# Side chains at the interface with a fungal acyl carrier protein

The target is a fungal acyl carrier protein, from a family that carries growing fatty acid chains between enzymes.

Target sequence: MFRLALRAAPRYVRPVAVPRAMAVRAYSAASLTKEDVTSRVLDVLKSFEKVDASKLAPTSEFTADLGLDSLDAVEVVMAIEEEFAIEIPDAEADAIDSVDKAIEYVIKTPEAH

The binder is a 90-residue miniprotein with four helices.

Starting sequence: SIRDIVRKFRAFRAYLSNPDAEPTFEDVMDDLRFSMNELIDELERNGISGRIVFRIYEEARRRGREENLREVVKEAMREAQKYAIDKLLQ

Computed backbone of the complex, before any changes:
């Protein structure tokens, strides 16, 4: 068997003191508009080094149009989860393969903010 | 699930990218070993050999002594995760 030796849980997953500044923006938020969601989703995509901003549009497909590989596509969806503070079930995450599908999912998700 | 494991790899990559973090070689390799074992376990739970992930870890350990440790480990994590995703999320 090709198993590595076990050890204690990694440092990056262990609880640490919660940064107190993390919650300072809690306030009465207006509902999400399609324009706000679109802008924020596009900004998430721009954070990926492979993404050429000149090719980035609401209709862009992650693999076909932006050249993202399989790991990149998974990580884009995870970055969307983080940006809007939502959890996307695996089955639904598999279907999000373009910018507009990500936008559509966020808009229909009540807990997104 | 494989996505849960990938989330943990994202946290590890963020930690390694923090310029204020100064982990030792052995600390980094111990954390990588734990993470690679999670990938191997998930692959083998699904009937897929973890041998390639084990080899990626061994090579990262070898290169990490002589090259930029943070970059070597980030490359290894990316290679192992992509392999597992390609096998499990088809």
């Amino acid at each position: 068997m090709f198993r590595l030796a076990l050890r204690a849980a990694p440092r990056y997953v262990r609880p640490v003191a919660v940064p107190r500044a993390m919650a300072v923006r809690a306030y009465s938020a207006a509902s999400l508009t399609k324009e706000d969601v679109t802008s924020r989703v596009l900004d998430v995509l721009k954070s990926f080094e492979k993404v050429d901003a000149s090719k980035l549009a609401p209709t862009s497909e992650f693999t076909a149009d932006l050249g993202l590989d399989s790991l990149d596509a998974v990580e884009v969806v995870m970055a969307i989860e983080e940006e809007f503070a939502i959890e996307i079930p695996d089955a639904e995450a598999d279907a999000i393969d373009s910018v507009d599908k990500a936008i559509e999912y966020v808009i229909k998700t009540p807990e997104a903010h | 699930s494989i996505r849960d494991i990938v989330r943990k790899f994202r946290a590890f990559r963020a930690y390694l990218s923090n310029p204020d973090a100064e982990p030792t070689f052995e600390d980094v390799m111990d954390d990588l070993r734990f993470s690679m074992n999670e990938l191997i376990d998930e692959l083998e739970r699904n009937g897929i050999s973890g041998r390639i992930v084990f080899r990626i870890y061994e090579e990262a350990r070898r290169r990490g002594r002589e090259e930029n440790l943070r970059e070597v480990v980030k490359e290894a994590m990316r290679e192992a995760q992509k392999y597992a995703i390609d096998k499990l999320l088809q």

The site has two parts. Binder helices 1 and 4 meet a largely helical, acidic face of the target, where D69, D72, E75, E81, E82, D90 and D94 accompany the hydrophobic L71, V74 and M78. Helices 2 and 3, with part of helix 1, meet the target's N-terminal loop, which mixes F2, L4 and Y12 with arginines.

All structures and binding outcomes here are computed predictions, not measurements. Each step alters the best design so far, called the parent, and only variants that outrank it are carried forward.

## Around target R11 and Y12

Step 1. Put simply, F12->L with R13->H is predicted to make the binder stick far less tightly. In the parent, F12 rests on target Y12 and R13 forms a salt bridge with target E75. Leucine lacks the ring and histidine is mostly uncharged, but the variant cannot be placed reliably, and either change could be responsible.

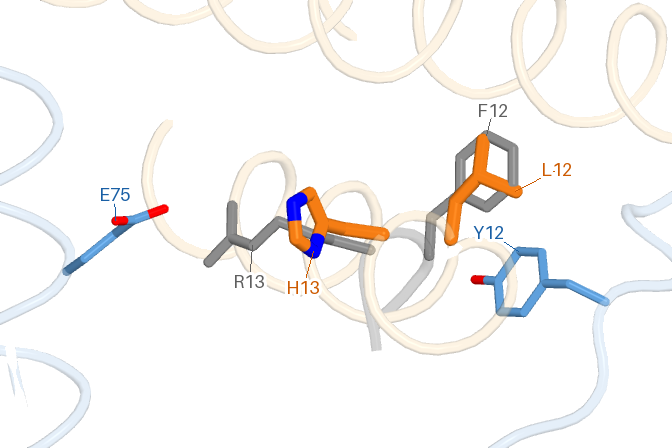
F12->L and R13->H near target Y12 and E75, with old side chains gray, new ones orange and target residues blue. Only one of the repeated predictions is pictured each time, with dashes for its possible hydrogen bonds; only those that persist from model to model count as bonds in the text.

Step 2. In the V28->I variant, the modelled bond with the target is weaker than in the parent. Binder V28 only grazes target R11, and the variant's position is uncertain, so the contacts do not explain the cost of one added carbon.

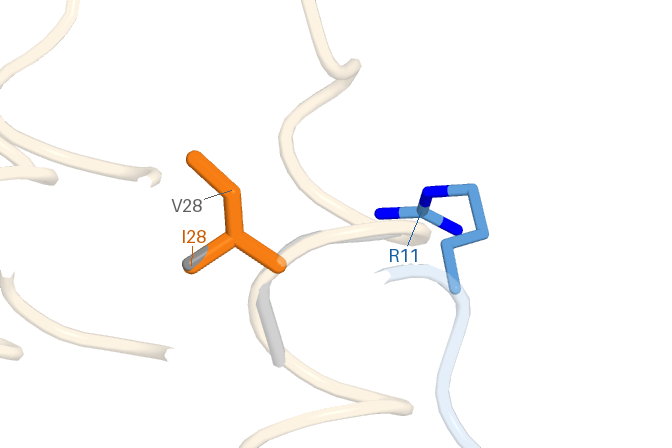
V28->I near target R11, with the variant laid onto the parent's pose.

Step 3. Grafting S1->Y and Y15->E onto the parent greatly loosens its predicted grip. Binder S1 brushes target D90, while Y15 lies against target Y12. No dependable arrangement emerges for the variant. Trading an aromatic contact for a charge may hurt, as may the bulk at position 1.

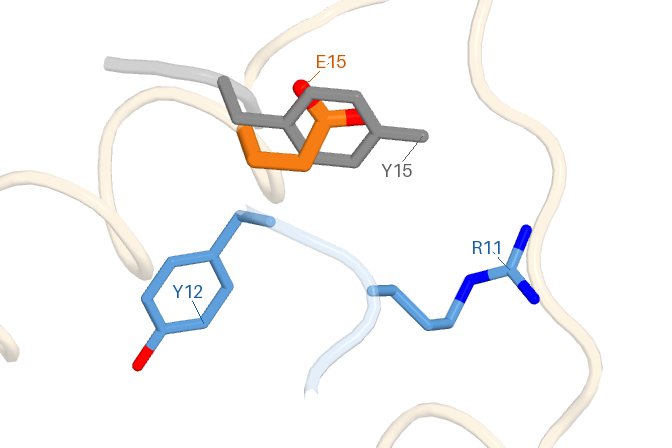
Y15->E beside target R11 and Y12.

## Between the acidic face and the loop

Step 4. R78->L is expected to make the binder hold far less tightly. The parent's arginine pairs with target D69 and D72 and leans on L71, although target K50 places a like charge nearby. Leucine offers only hydrophobic surface, and the variant finds no clear seat, suggesting that the salt bridges matter.

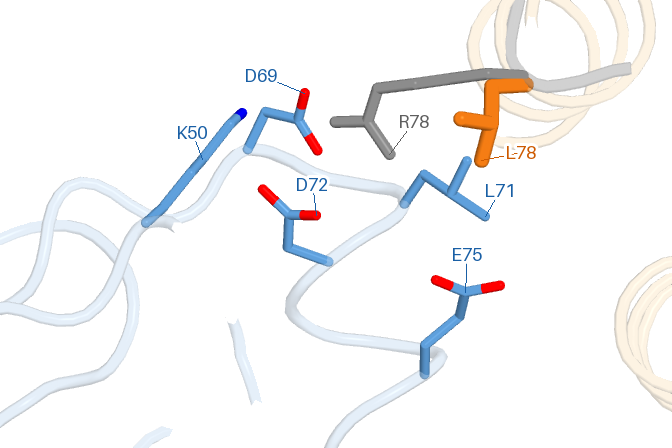
R78->L laid onto the parent's pose, among target K50, D69, L71, D72 and E75.

Step 5. With R13->D and S35->L, the computed bond is about as strong as in the parent. Binder position 13 loses its salt bridge to target E75, and position 35 its hydrogen bond to target Y12. Binder R78 picks up E75, which may compensate.

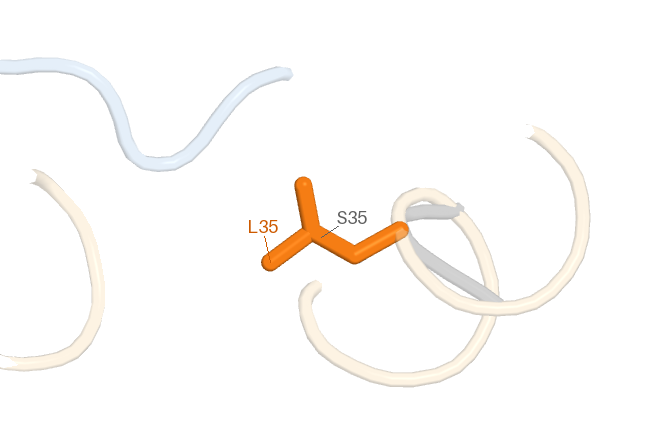
S35->L with the parent laid onto the new pose and no target residue close enough to draw.

Step 6. Introducing S35->L and F54->I improves the predicted grip, and this variant becomes the parent. Binder L35 only skims target Y12, where serine made a hydrogen bond. I54 nestles against target F2 and L4 as phenylalanine did. A branched aliphatic side chain may fit this hydrophobic patch better, but neither change is tested alone.

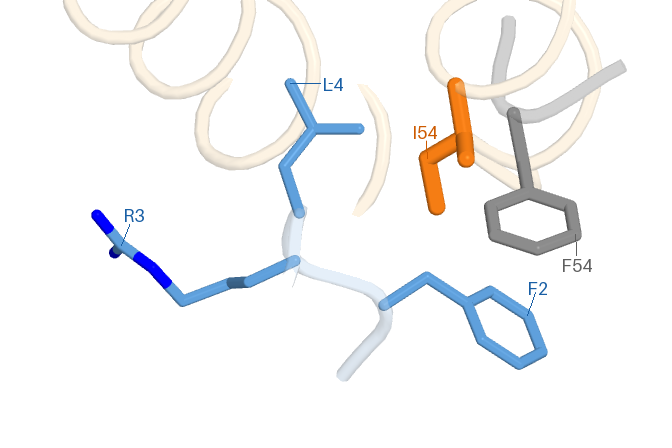
F54->I beside target F2, R3 and L4.

Step 7. Together, R7->M and R78->M make the binder stick far less tightly in the prediction. Binder R7 covers target M78 and pairs with E81, while binder R78 pairs with target D69 and D72. Methionine is long but uncharged, so lost attraction plausibly explains why the variant has no well-defined placement.

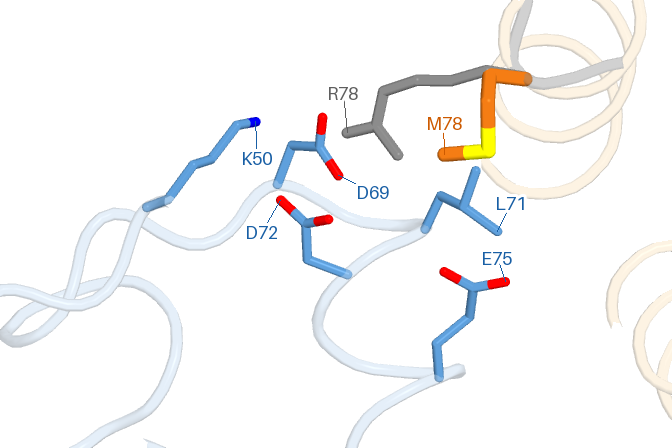
R78->M laid onto the parent's pose, near target K50, D69, L71, D72 and E75.

Step 8. In the variant with R3->I and R51->Y, predicted binding is weaker than in the parent. Binder R3 lies across target M78, D90 and A93 and forms a salt bridge with D94; isoleucine merely touches target V74 and D90. Binder R10 also loses its bridge to target E75. Position 51 meets target F2 either way, so position 3 is the likelier cause.

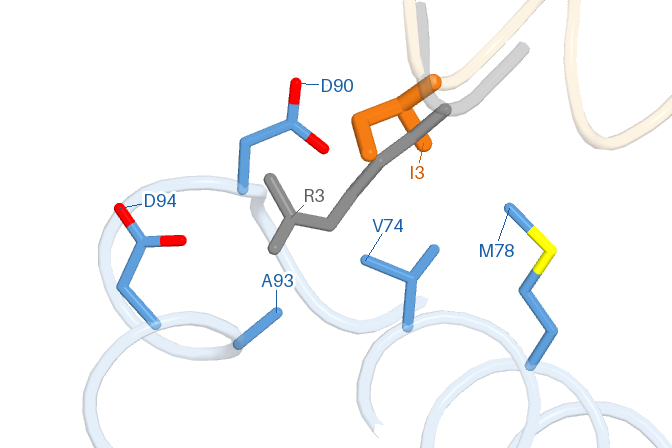
R3->I among target V74, M78, D90, A93 and D94.

Step 9. Adding Y15->V and R78->M sharply loosens the modelled grip. In this parent, Y15 contacts target V16, and R78 still engages target D69 and D72. The variant's contacts cannot be trusted, but the outcome echoes both earlier removals of R78. The smaller valine may contribute too.

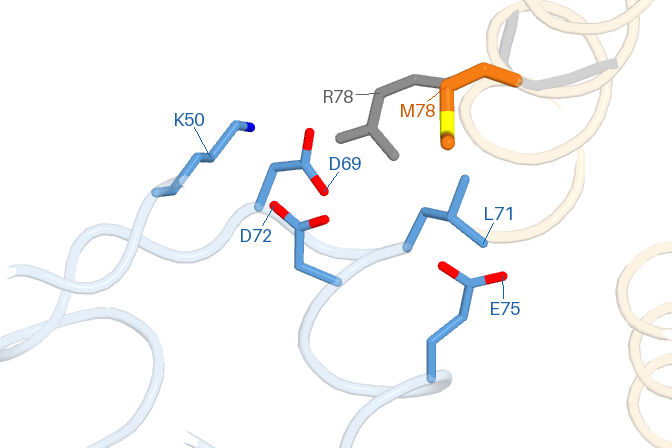
R78->M superposed on the parent's pose, with target K50, D69, L71, D72 and E75.

## Along the target's N-terminal loop

Step 10. K8->M with E44->G is predicted to make the binder stick less tightly. Binder K8's faint contact with target Y12 disappears, as does E44's hydrogen bond to the backbone of target F2. The binder shifts, and its D41 loses a salt bridge to target R3. Glycine, a poor helix former, may also unsettle helix 2.

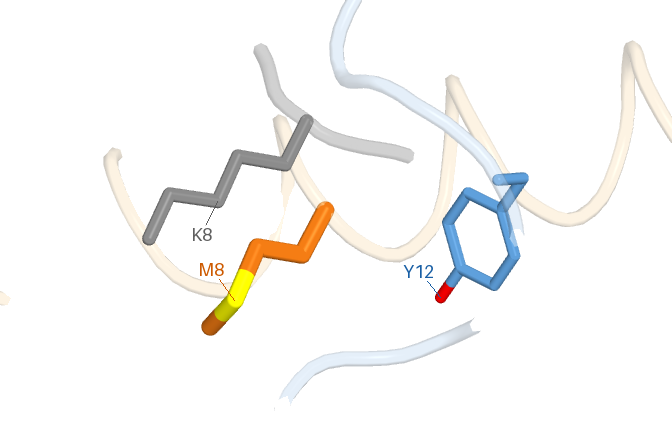
K8->M near target Y12.

Step 11. With F34->V and L35->M, the computed bond is roughly as strong as the parent's. Binder F34 sits against target P10 and Y12, whereas valine just reaches target F2. M35 gives up leucine's light touch on target Y12. This packing appears dispensable.

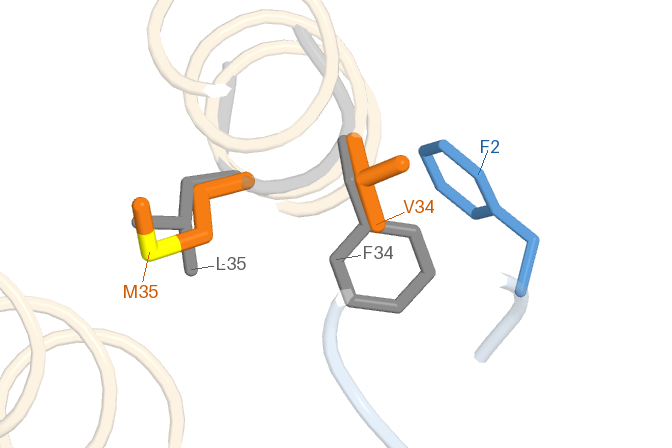
F34->V and L35->M with target F2, the parent laid onto the new pose.

Step 12. Grafting F12->L and E44->M onto the parent loosens its expected grip. Binder L12 settles against target Y12, which phenylalanine only brushed, and M44 trades the backbone hydrogen bond with target F2 for packing. Both variants lacking E44 fare worse, hinting that glutamate suits this spot, though each carries a second change.

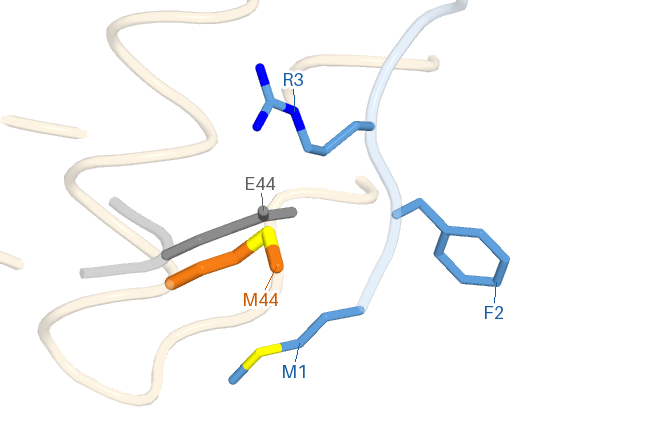
E44->M beside target M1, F2 and R3.

Step 13. N18->S with R33->K is predicted to make the binder stick more tightly, and both changes are carried forward. Binder position 18, in a loop, has no lasting target contact before or after. K33 keeps arginine's contact with target L4 but loses those with L6 and the A5 backbone. The contacts do not account for the gain.

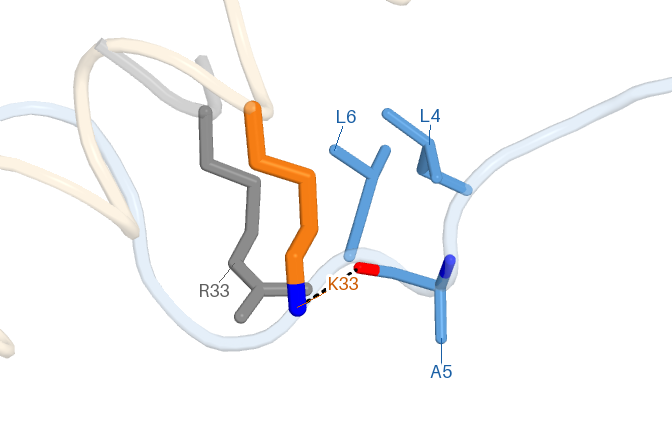
R33->K beside target L4, A5 and L6.

Step 14. In the R51->S variant, the modelled bond is far stronger, making it the new parent. Binder R51, on helix 3, scarcely reaches target F2, and serine makes no stable contact. Binder K33 now lies near target R7, a like charge, which would hardly help. The contacts leave the result unexplained, although removing a bulky cation near an arginine-rich loop might ease the approach.

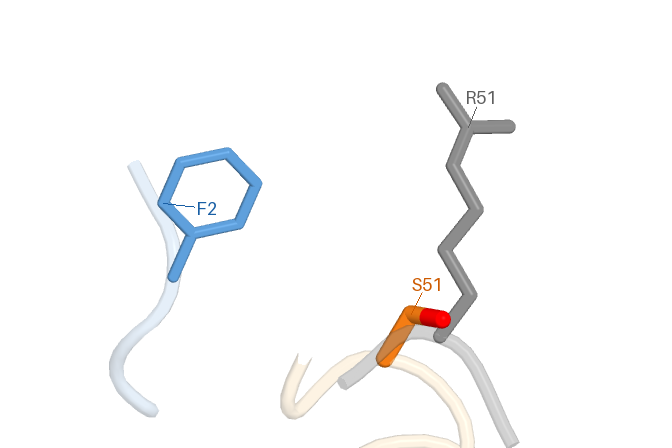
R51->S near target F2.

Step 15. Introducing Y57->S and Q90->F leaves the predicted grip essentially unchanged. Binder S57 still touches target L4, and F90 gains a contact with target S70. Meanwhile, binder I54 leaves target L4, and binder K33 parts from the target's A5 backbone and R7. Gains and losses may cancel.

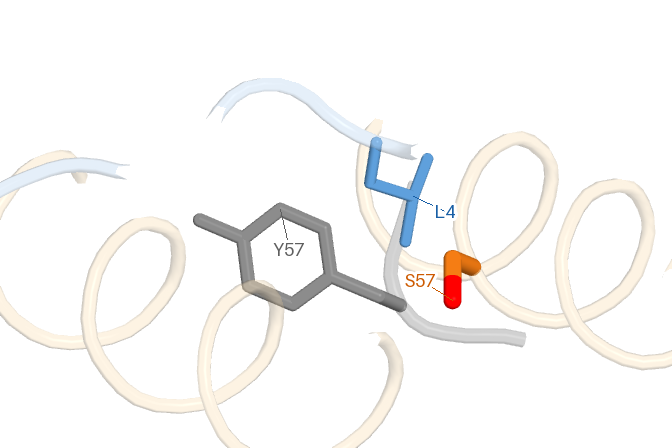
Y57->S beside target L4.

Step 16. With D30->E and F34->E, the binder is expected to stick much as before. Binder D30 pairs with target R7 and R11, whereas E30 concentrates on R7, including its backbone. Position 34, out of contact in this parent, gains a salt bridge to target R14. Acids complement this basic loop, but the new arrangement brings no evident advantage.

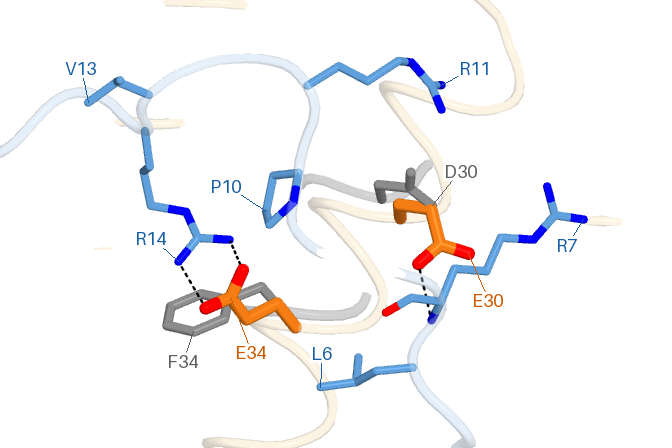
D30->E and F34->E along the target loop, including R7, R11 and R14.

Step 17. In the K33->R variant, the computed bond is about as strong as in the parent. Both side chains contact target L4, hydrogen-bond to the A5 backbone and sit near target R7. This reversal suggests that lysine was not the source of the gain in step 13, although the parent has since changed.

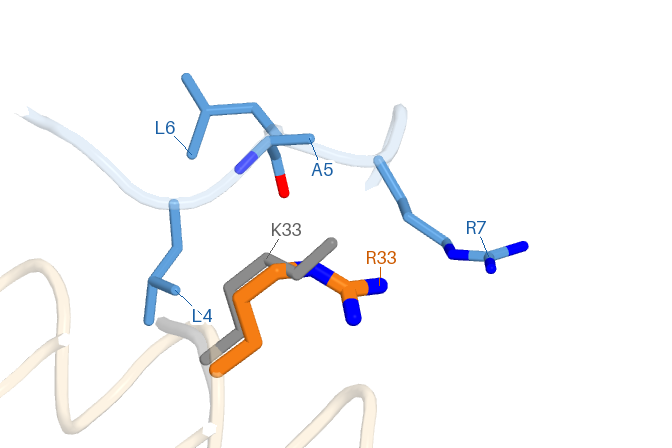
K33->R beside target L4, A5, L6 and R7.

## Near target D94 and L4

Step 18. Grafting R3->N onto the parent greatly loosens its predicted grip. Asparagine still touches target M78 and D90 and adds a hydrogen bond to D90, but it loses target A93 and the salt bridge to D94. As in step 8, binder R10 also loses its bridge to target E75. Reach and positive charge both seem to matter here.

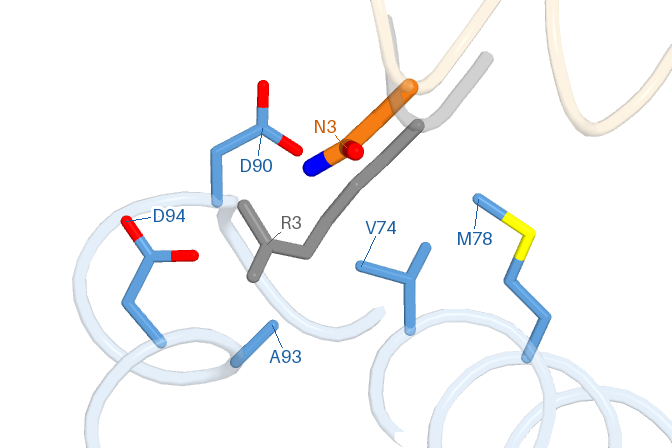
R3->N among target V74, M78, D90, A93 and D94.

Step 19. Put simply, K33->Y leaves the binder sticking about as before in the prediction. Tyrosine keeps the contact with target L4, while shedding both the hydrogen bond to target A5 and the like charge beside target R7. Covering L4 may be all this position needs to do.

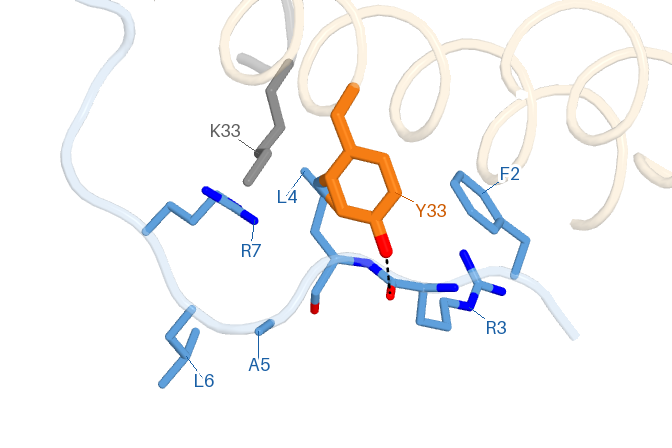
K33->Y beside target F2 through R7.

## What the target wants from a binder

The best design comes from step 14. It carries N18->S, R33->K, S35->L, R51->S and F54->I, and is predicted to bind far better than the start, with a confidently modelled interface.

Final sequence: SIRDIVRKFRAFRAYLSSPDAEPTFEDVMDDLKFLMNELIDELERNGISGSIVIRIYEEARRRGREENLREVVKEAMREAQKYAIDKLLQ

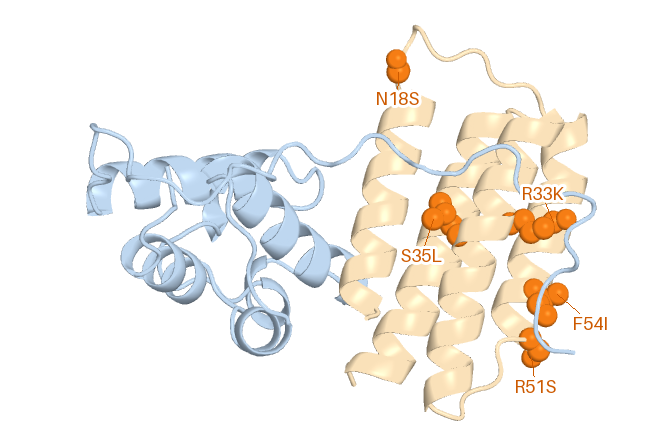
The whole final complex, target pale blue and binder pale orange, with side chains that differ from the start as orange spheres.

On the acidic face, the predictions favor long, positive side chains that combine salt bridges with packing. The clearest cases are binder R3, against target D94 and M78, and binder R78, against target D69, D72 and L71. Binder R7 and R10 make similar contacts, while V6 and I85 cover hydrophobic surface, though none of these is tested alone.

Along the loop, the favored design sets binder I54 and Y57 against the target's F2 and L4 patch, and binder E26, D27, D30 and D41 against target arginines. Small, neutral serine is strongly preferred to arginine at binder position 51, whereas positions 33 and 34 tolerate varied chemistry.

Above all, the predictions argue against neutral replacements for binder R3 or R78. They also disfavor isoleucine at binder position 28 and, less certainly because the changes come in pairs, replacing binder F12, Y15 or E44.